# A nanobody against a NERD domain-containing protein

The target, a NERD domain-containing protein: MANGIGTLAEKSLHAGIKAWYGRPGDQFEVAVDGFVIDIVRGGQLIEIQTGNFGAMKRKLPRLLENHELLLLYPVAAEKWIVRQTAVGEPVSRRKSPKRGQIADVFRELVYIPHLLAHPHLTIGVLLTQQEEILRDDGQGSWRRKRWSIYDRRLLEVVQMETFAAPVDFLRLLPGDLVRPFTNKQLAAALHIRPNLAQRMTYTLSRCQALQITGKQGNAYLFER

The starting nanobody, numbered sequentially: EVQLLESGGGEVQPGGSLRLSCAASGFTLSDLHNSWYRQAPGKQREWVSEIFDSGRKFYAESVKGRFTISRDNAKNTLYLQMSSLRAEDTAVYYCAKFRIGLSSGGSEHWGQGTLVTVKP

Folding the sequences together gives this model.
Amino acid sequence: MANGIGTLAEKSLHAGIKAWYGRPGDQFEVAVDGFVIDIVRGGQLIEIQTGNFGAMKRKLPRLLENHELLLLYPVAAEKWIVRQTAVGEPVSRRKSPKRGQIADVFRELVYIPHLLAHPHLTIGVLLTQQEEILRDDGQGSWRRKRWSIYDRRLLEVVQMETFAAPVDFLRLLPGDLVRPFTNKQLAAALHIRPNLAQRMTYTLSRCQALQITGKQGNAYLFER
Amino acid sequence: EVQLLESGGGEVQPGGSLRLSCAASGFTLSDLHNSWYRQAPGKQREWVSEIFDSGRKFYAESVKGRFTISRDNAKNTLYLQMSSLRAEDTAVYYCAKFRIGLSSGGSEHWGQGTLVTVKP
Repeated sequence: MANGIGTLAEKSLHAGIKAWYGRPGDQFEVAVDGFVIDIVRGGQLIEIQTGNFGAMKRKLPRLLENHELLLLYPVAAEKWIVRQTAVGEPVSRRKSPKRGQIADVFRELVYIPHLLAHPHLTIGVLLTQQEEILRDDGQGSWRRKRWSIYDRRLLEVVQMETFAAPVDFLRLLPGDLVRPFTNKQLAAALHIRPNLAQRMTYTLSRCQALQITGKQGNAYLFER
Repeated sequence: EVQLLESGGGEVQPGGSLRLSCAASGFTLSDLHNSWYRQAPGKQREWVSEIFDSGRKFYAESVKGRFTISRDNAKNTLYLQMSSLRAEDTAVYYCAKFRIGLSSGGSEHWGQGTLVTVKP
């Protein structure tokens, strides 16, 4: 009998991470405080979230009141784009030139900056190798024409880092970064787009791991 | 190569204390998650405690307040300080290195275990 909800969407990537992280004695898909939790380990809650942290703004505070929670987020350090026909027949497979890094987690943390200091929350970031499977079903985006994302698969977890408090994220700042620094200087030092640097400094300022110490022209200056 | 060597087990009376050690070689403990597991005779291995690369510590409900996990990075050694021991804590205790990748280089590694016996 179906329980009314289950693990769907991005199903192979999510399932792959759950299988990879699962250990002897874990409980899976357990109801806690009205939510279904991916993994419960000796009372610790473990959630695998492949994106859309904004949708968790109400769930996380409720769970964090009474539970320690590890939030796992996968980053595609390397990925292959696999194109298929609408019925799944192979068309092509090529390696994307895009390289993700740990700092990519700030694409999502920007939506929950107020929770990063919570003593029960730990963020786990996984650097992974993935396949992104596209199918020719007429539902594609502007850039993909008629191709749409059908699924993502986990090939490998190559690194995992955890962040238990806002100050832990400061280890992502390169040692040669000037002090104080602007968003432009951070983006250059990490080799990331300016928008991601802005999300980083916004988030880390909101949880007080960085301080705004002035301006250089119209650009804010940040200091650790 | 990768090795994990547990020590510090023995017999103790109820309410007593023991400190378990796990000396690691072939890798750096602080780069990974490190765990203690235990297995009583005829039972499945159960998770006891874990320390993350961040230093964040977690405990099974059955041991919270009684056990403390710690790590000495200079000695590359994982510890489990056990206090207020009970008969149900009798088990072989294992330290474990869990995988980062799916390849053989990220494989699970377990120590050989150290026996803890709590007797009246």

All structures and binding effects described here were predicted by computation, and none was measured.

## The CDR loops

The first variant combined F58L in CDR2 with G101A in CDR3. F58 had rested against target Q44 and E68, and G101 had shared a backbone hydrogen bond with target V157. Where these changes were made, predicted affinity climbed, and the variant became the working design. L58 kept both neighbours, suggesting that the ring was dispensable, while A101 only grazed target E156 and V157. Neither change could be credited alone.

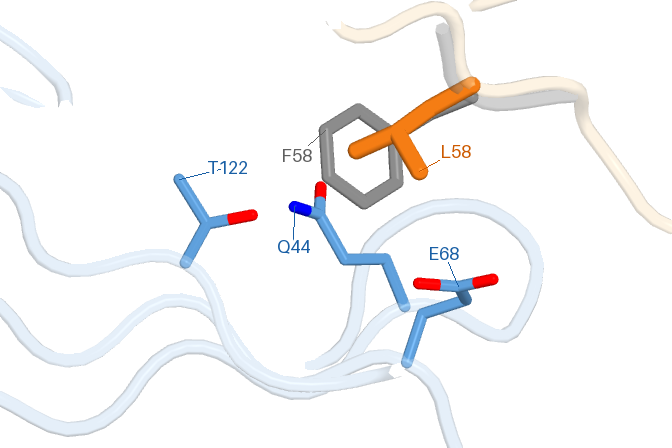
F58L beside target Q44, E68 and T122, with the old side chain gray, the new one orange and target residues blue. Each close-up shows one of several predicted models, with close polar atoms joined by dashes; a bond that most other predictions lack is treated as absent in the text.

S107N altered a CDR3 residue with no lasting target contact. Given this change, the binder was expected to bind about as well, and the working design stood. N107 found no steady partner either, which probably explained the tolerance.

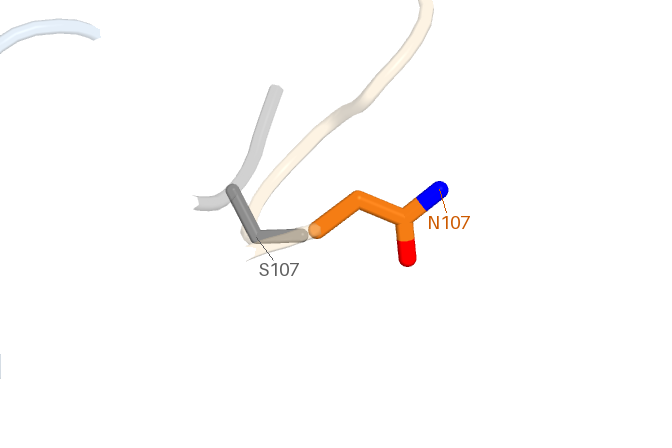
S107N, with no target residue near enough to draw.

H33Q in CDR1 came with F52I in CDR2. H33 had touched target Y21 and M160, and F52 had covered target L70, T122 and T162. Predicted binding was severely compromised, and the pair was dropped. No reliable complex emerged to show which change was responsible.

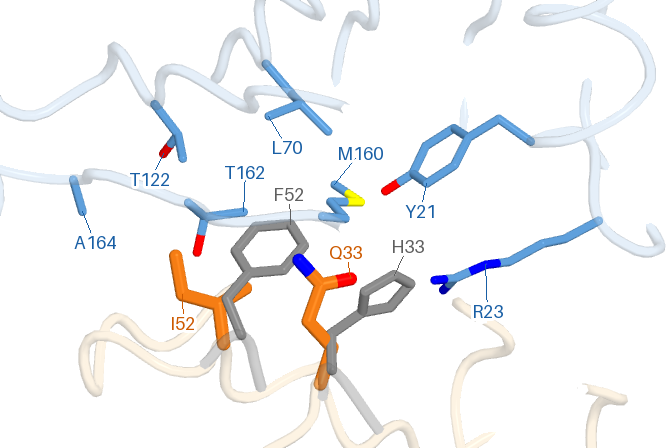
H33Q and F52I near target Y21, L70, T122, M160 and T162.

D53S in CDR2 accompanied S103P in CDR3. D53 had touched target E161, hydrogen-bonded to target T162 and formed a salt bridge with target R171; S103 had hydrogen-bonded to target E156. The computed verdict was strongly destabilizing, with no dependable pose, and neither change was kept. Serine lacks aspartate's charge and proline lacks a backbone NH, so either loss may have mattered.

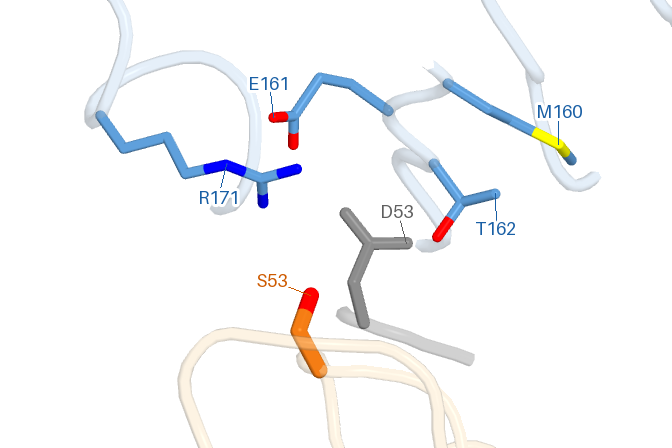
D53S beside target M160, E161, T162 and R171.

R56Y and R99Y replaced two arginines. In CDR2, R56 had formed a salt bridge with target E68, hydrogen-bonded to the target's T122 and P119 backbone, and leaned on its A164. In CDR3, R99 had merely brushed target W20. The predicted effect was sharply negative, and both arginines stayed. The variant could not be placed reliably; losing the polar network around R56 was a plausible cause.

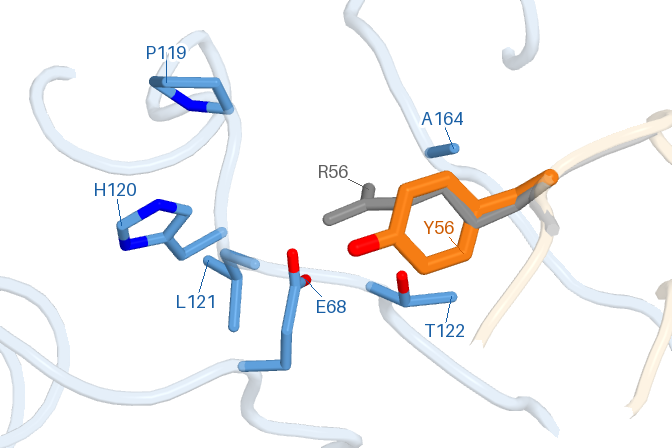
R56Y laid onto the earlier pose, near target E68, P119, T122 and A164.

R56D changed the same partner of target E68, alongside L102E in CDR3. L102 had lain against target W20, L154 and E156, bonding to the last through its own backbone. Predicted affinity fell, and the variant was discarded. In a different pose, D56 met target Y202 and R206, while E102 held no steady contact. Both new carboxylates may have been repelled by the acidic residues at the original site.

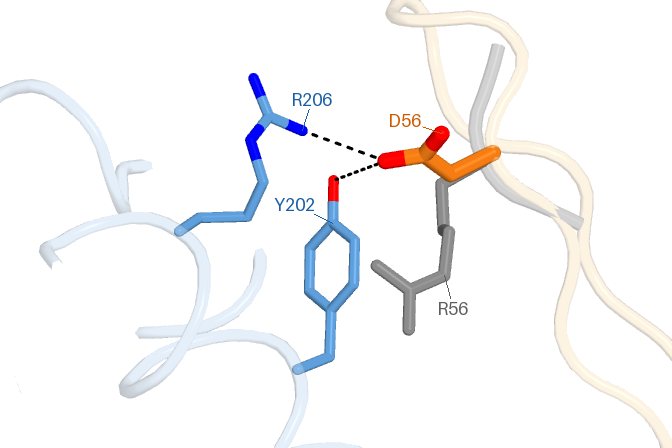
R56D near target Y202 and R206, with the old binder laid onto the new pose.

H33L and F52Q revisited the rings facing target M160 and L70, respectively. So changed, the binder was predicted to bind much as before, and the working design remained. The pose shifted: L33 made no steady contact, Q52 hydrogen-bonded to target Q44, and D53 lost its bonds to target T162. New contacts from binder S35 and Y37 to target R23 and P24 may have compensated.

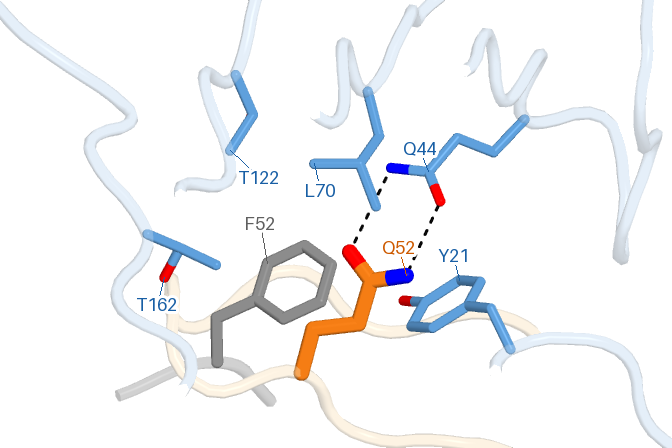
F52Q among target Q44, L70, T122 and T162.

L58I and I100V adjusted two aliphatic residues. L58 had contacted target Q44 and E68; I100, in CDR3, had lain along target V157 to Q159, its backbone bonded to target W20. Modelled binding improved, making this the working design. I58 retained both partners, and V100 kept the backbone bond and the contact with target Q159. A subtly better fit was possible, though the contacts did not explain the gain.

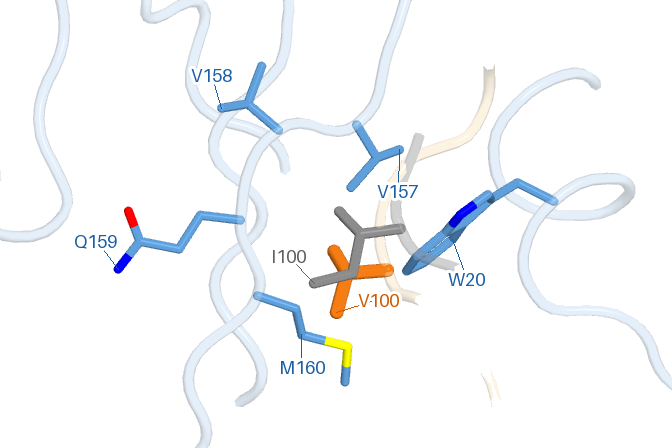
I100V beside target W20, V157, V158 and Q159.

## Charged positions in and around CDR2

E50L replaced a CDR2 glutamate that only lightly touched target Y21 and R41 in the working design. The prediction was strongly destabilizing, with no credible pose, so E50 stayed. In the starting model it had formed salt bridges with target R23 and R41, suggesting that this basic patch needed a countercharge that leucine could not supply.

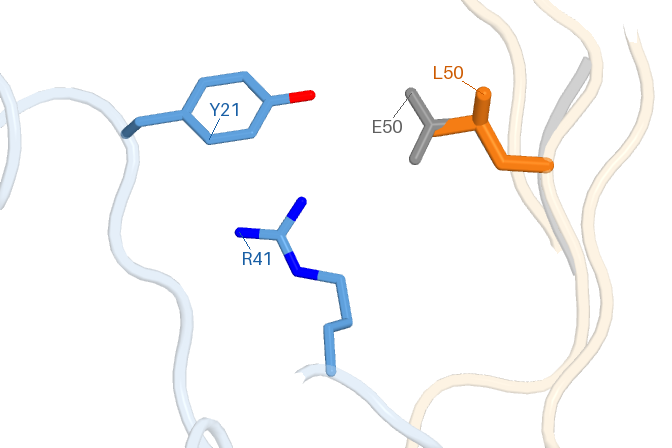
E50L laid onto the earlier pose, beside target Y21 and R41.

D53Y and V100W introduced large aromatics. D53 had bonded to target T162 and R171, and V100 had contacted target W20 and Q159. The effect on predicted binding was heavily negative, and the pair was set aside. Without a trustworthy structure, lost charge pairing and crowding remained only possibilities.

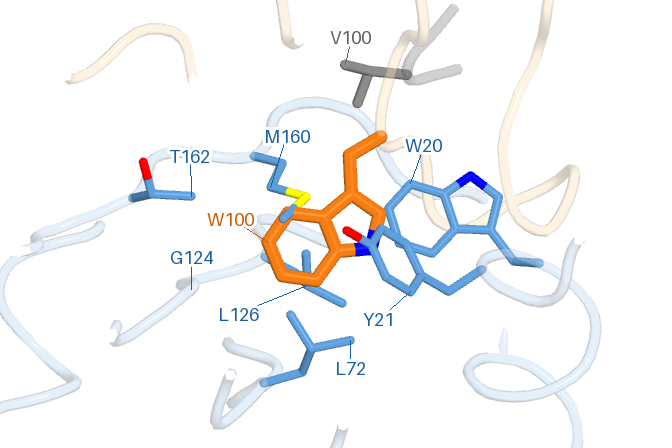
V100W laid onto the earlier pose, near target W20, Y21, L72 and M160.

I58R came with S103G. I58 had sat against target Q44 and E68, and the S103 backbone had bonded to target E156. With both changes, computed affinity declined, and neither was adopted. R58 bonded to the target's G42 backbone and gained a salt bridge to target E68, while binder R56 lost its own; G103 scarcely reached target E156. The two arginines may have competed for one carboxylate.

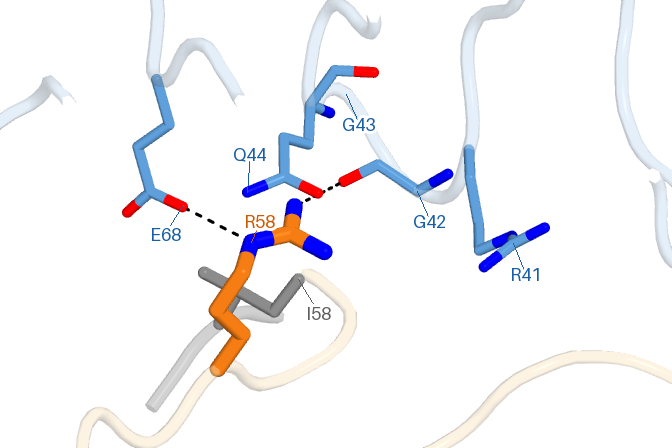
I58R beside target G42, Q44 and E68.

R56K was made alone. R56 had paired with target E68 and hydrogen-bonded to target T122 and the backbones of target P119, L121 and A164. Given lysine, the binder was predicted to bind better, and it became the working design. K56 preserved the salt bridge, the bond to target P119 and packing against target A164, while binder S103 gained a bond to target E156. A slimmer cation apparently suited this site despite making fewer hydrogen bonds.

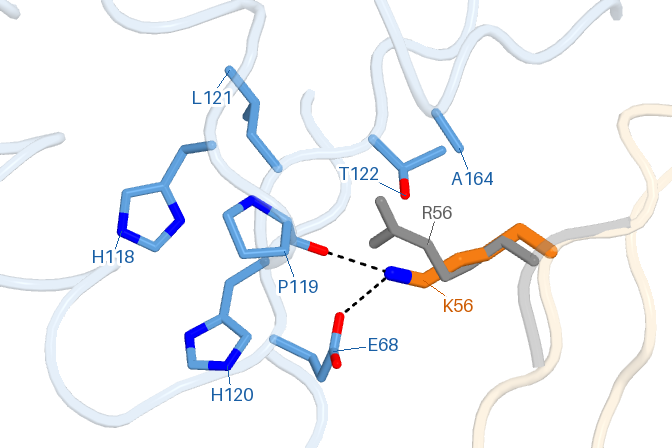
R56K among target E68, P119, T122 and A164.

## CDR3 and its CDR2 neighbours

F98L and E108L changed both flanks of CDR3. F98 had pressed against target R23, whereas E108 had no stable partner. Predicted binding was essentially untouched, and the pair was not carried forward. L98 now met target W20 and L108 took over the contact with target R23, perhaps offsetting the lost ring.

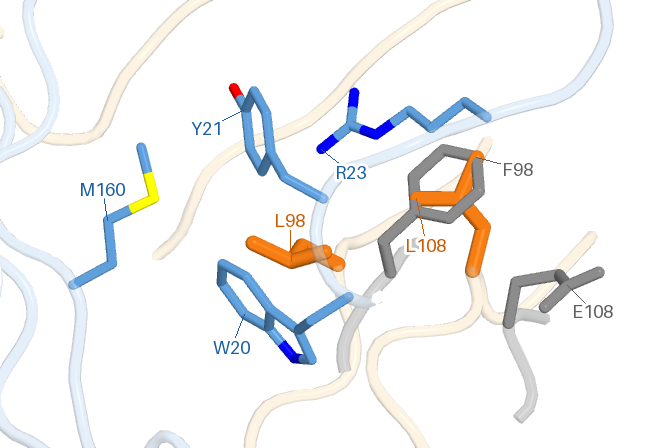
F98L and E108L near target W20, Y21, R23 and M160.

F98L was next paired with K56R, altering the residues facing target R23 and E68, respectively. The modelled verdict was severely destabilizing, and the working design was retained. R56 kept the salt bridge, but L98 hardly reached target R23. Undoing the favorable lysine while removing the ring, with no L108 to compensate, may have contributed, though the contacts did not explain so large a loss.

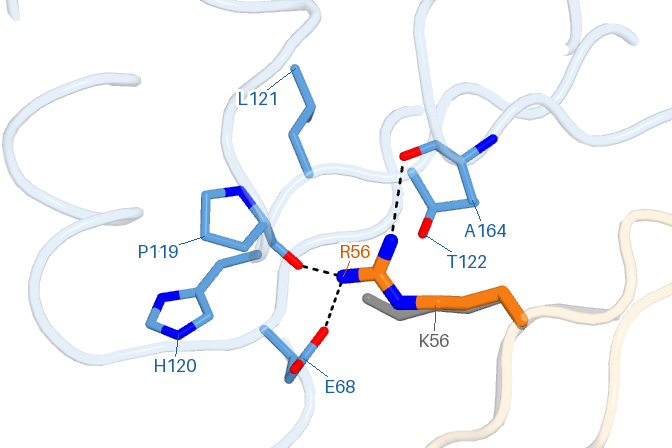
K56R beside target E68, P119, T122 and A164.

L102N and S103K replaced two residues that hydrogen-bonded to target E156; L102 had also touched target W20 and L154. The predicted effect was neutral, leaving the working design unchanged. Neither new residue held a steady contact, while framework Y37 gained one with target R23. This stretch of CDR3 therefore seemed less essential than its contacts implied.

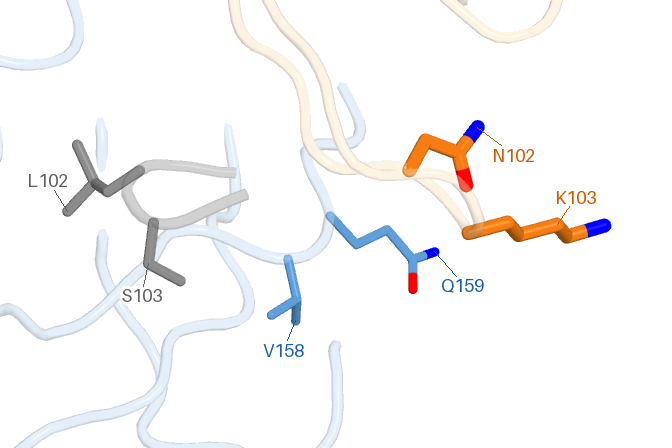
L102N and S103K near target V158 and Q159, with the old binder laid onto the new pose.

A101Y enlarged a residue that just skimmed target E156 and V157. With tyrosine there, expected affinity dropped, so alanine stayed. Y101 made only glancing contact with target W20 and E156 to V158, suggesting that its ring found no pocket.

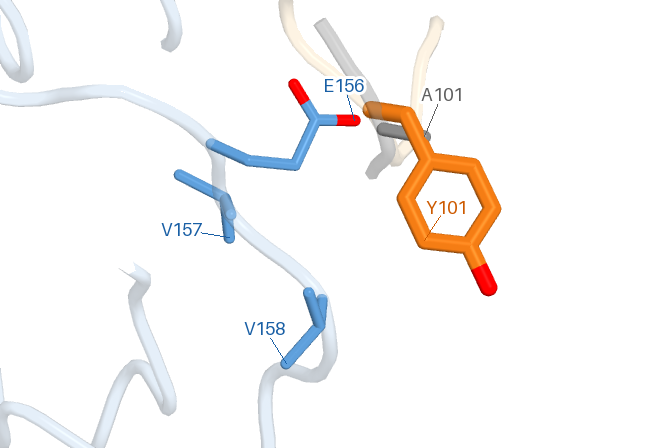
A101Y beside target E156, V157 and V158.

S54N in CDR2 was combined with A101G. S54 had nestled against target T162, bonding through both backbone and side chain, and A101 had brushed target E156 and V157. Given both, the binder was predicted to bind far worse, and neither was kept. N54 bonded to target T162 and D168 and G101 remained peripheral, but binder F52 and D53 lost some packing. The larger asparagine may have unsettled CDR2, although glycine could also have loosened CDR3.

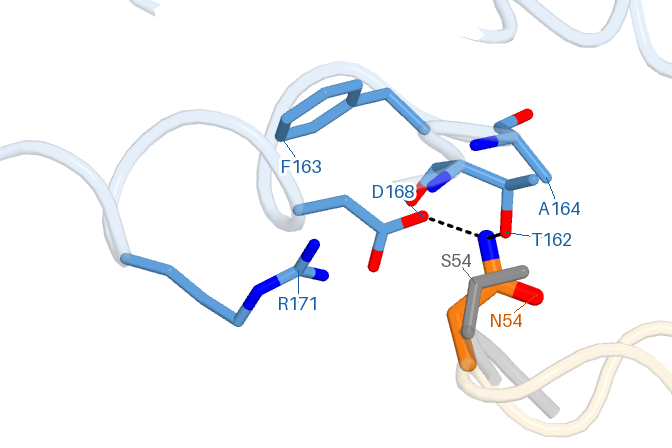
S54N near target T162, A164, D168 and R171.

## The whole interface

The best design overall carried R56K, F58I, I100V and G101A. It was predicted to bind far better than the starting nanobody, with a confidently modelled interface.

Its sequence: EVQLLESGGGEVQPGGSLRLSCAASGFTLSDLHNSWYRQAPGKQREWVSEIFDSGKKIYAESVKGRFTISRDNAKNTLYLQMSSLRAEDTAVYYCAKFRVALSSGGSEHWGQGTLVTVKP

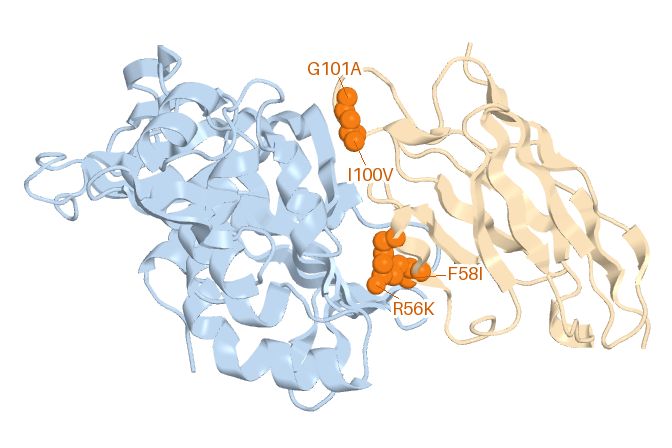
The final complex, with the target pale blue, the binder pale orange and side chains that differ from the start as orange spheres.

The predictions favored a binder anchored by CDR2, with charges complementing the target's: E50 facing target R23 and R41, D53 facing target R171, and K56 facing target E68. Single changes supported glutamate at 50 and lysine at 56. Evidence for aspartate at 53, a small polar residue at 54 and an aliphatic one at 58 came only from paired changes. Binder H33 and F52 supplied packing but were replaceable in a shifted pose, and framework W47 and E61 met the target around G42.

In CDR3, the predictions favored compact V100 and A101 near target W20 and V157, plus a hydrophobic side chain such as F98 against target R23. Binder positions 102, 103 and 107 tolerated some polar replacements. The models argued against leucine at 50 and tyrosine at 101, and against combinations that removed the charge at 53 or 56, enlarged 54 or 100, or set a second cation against target E68.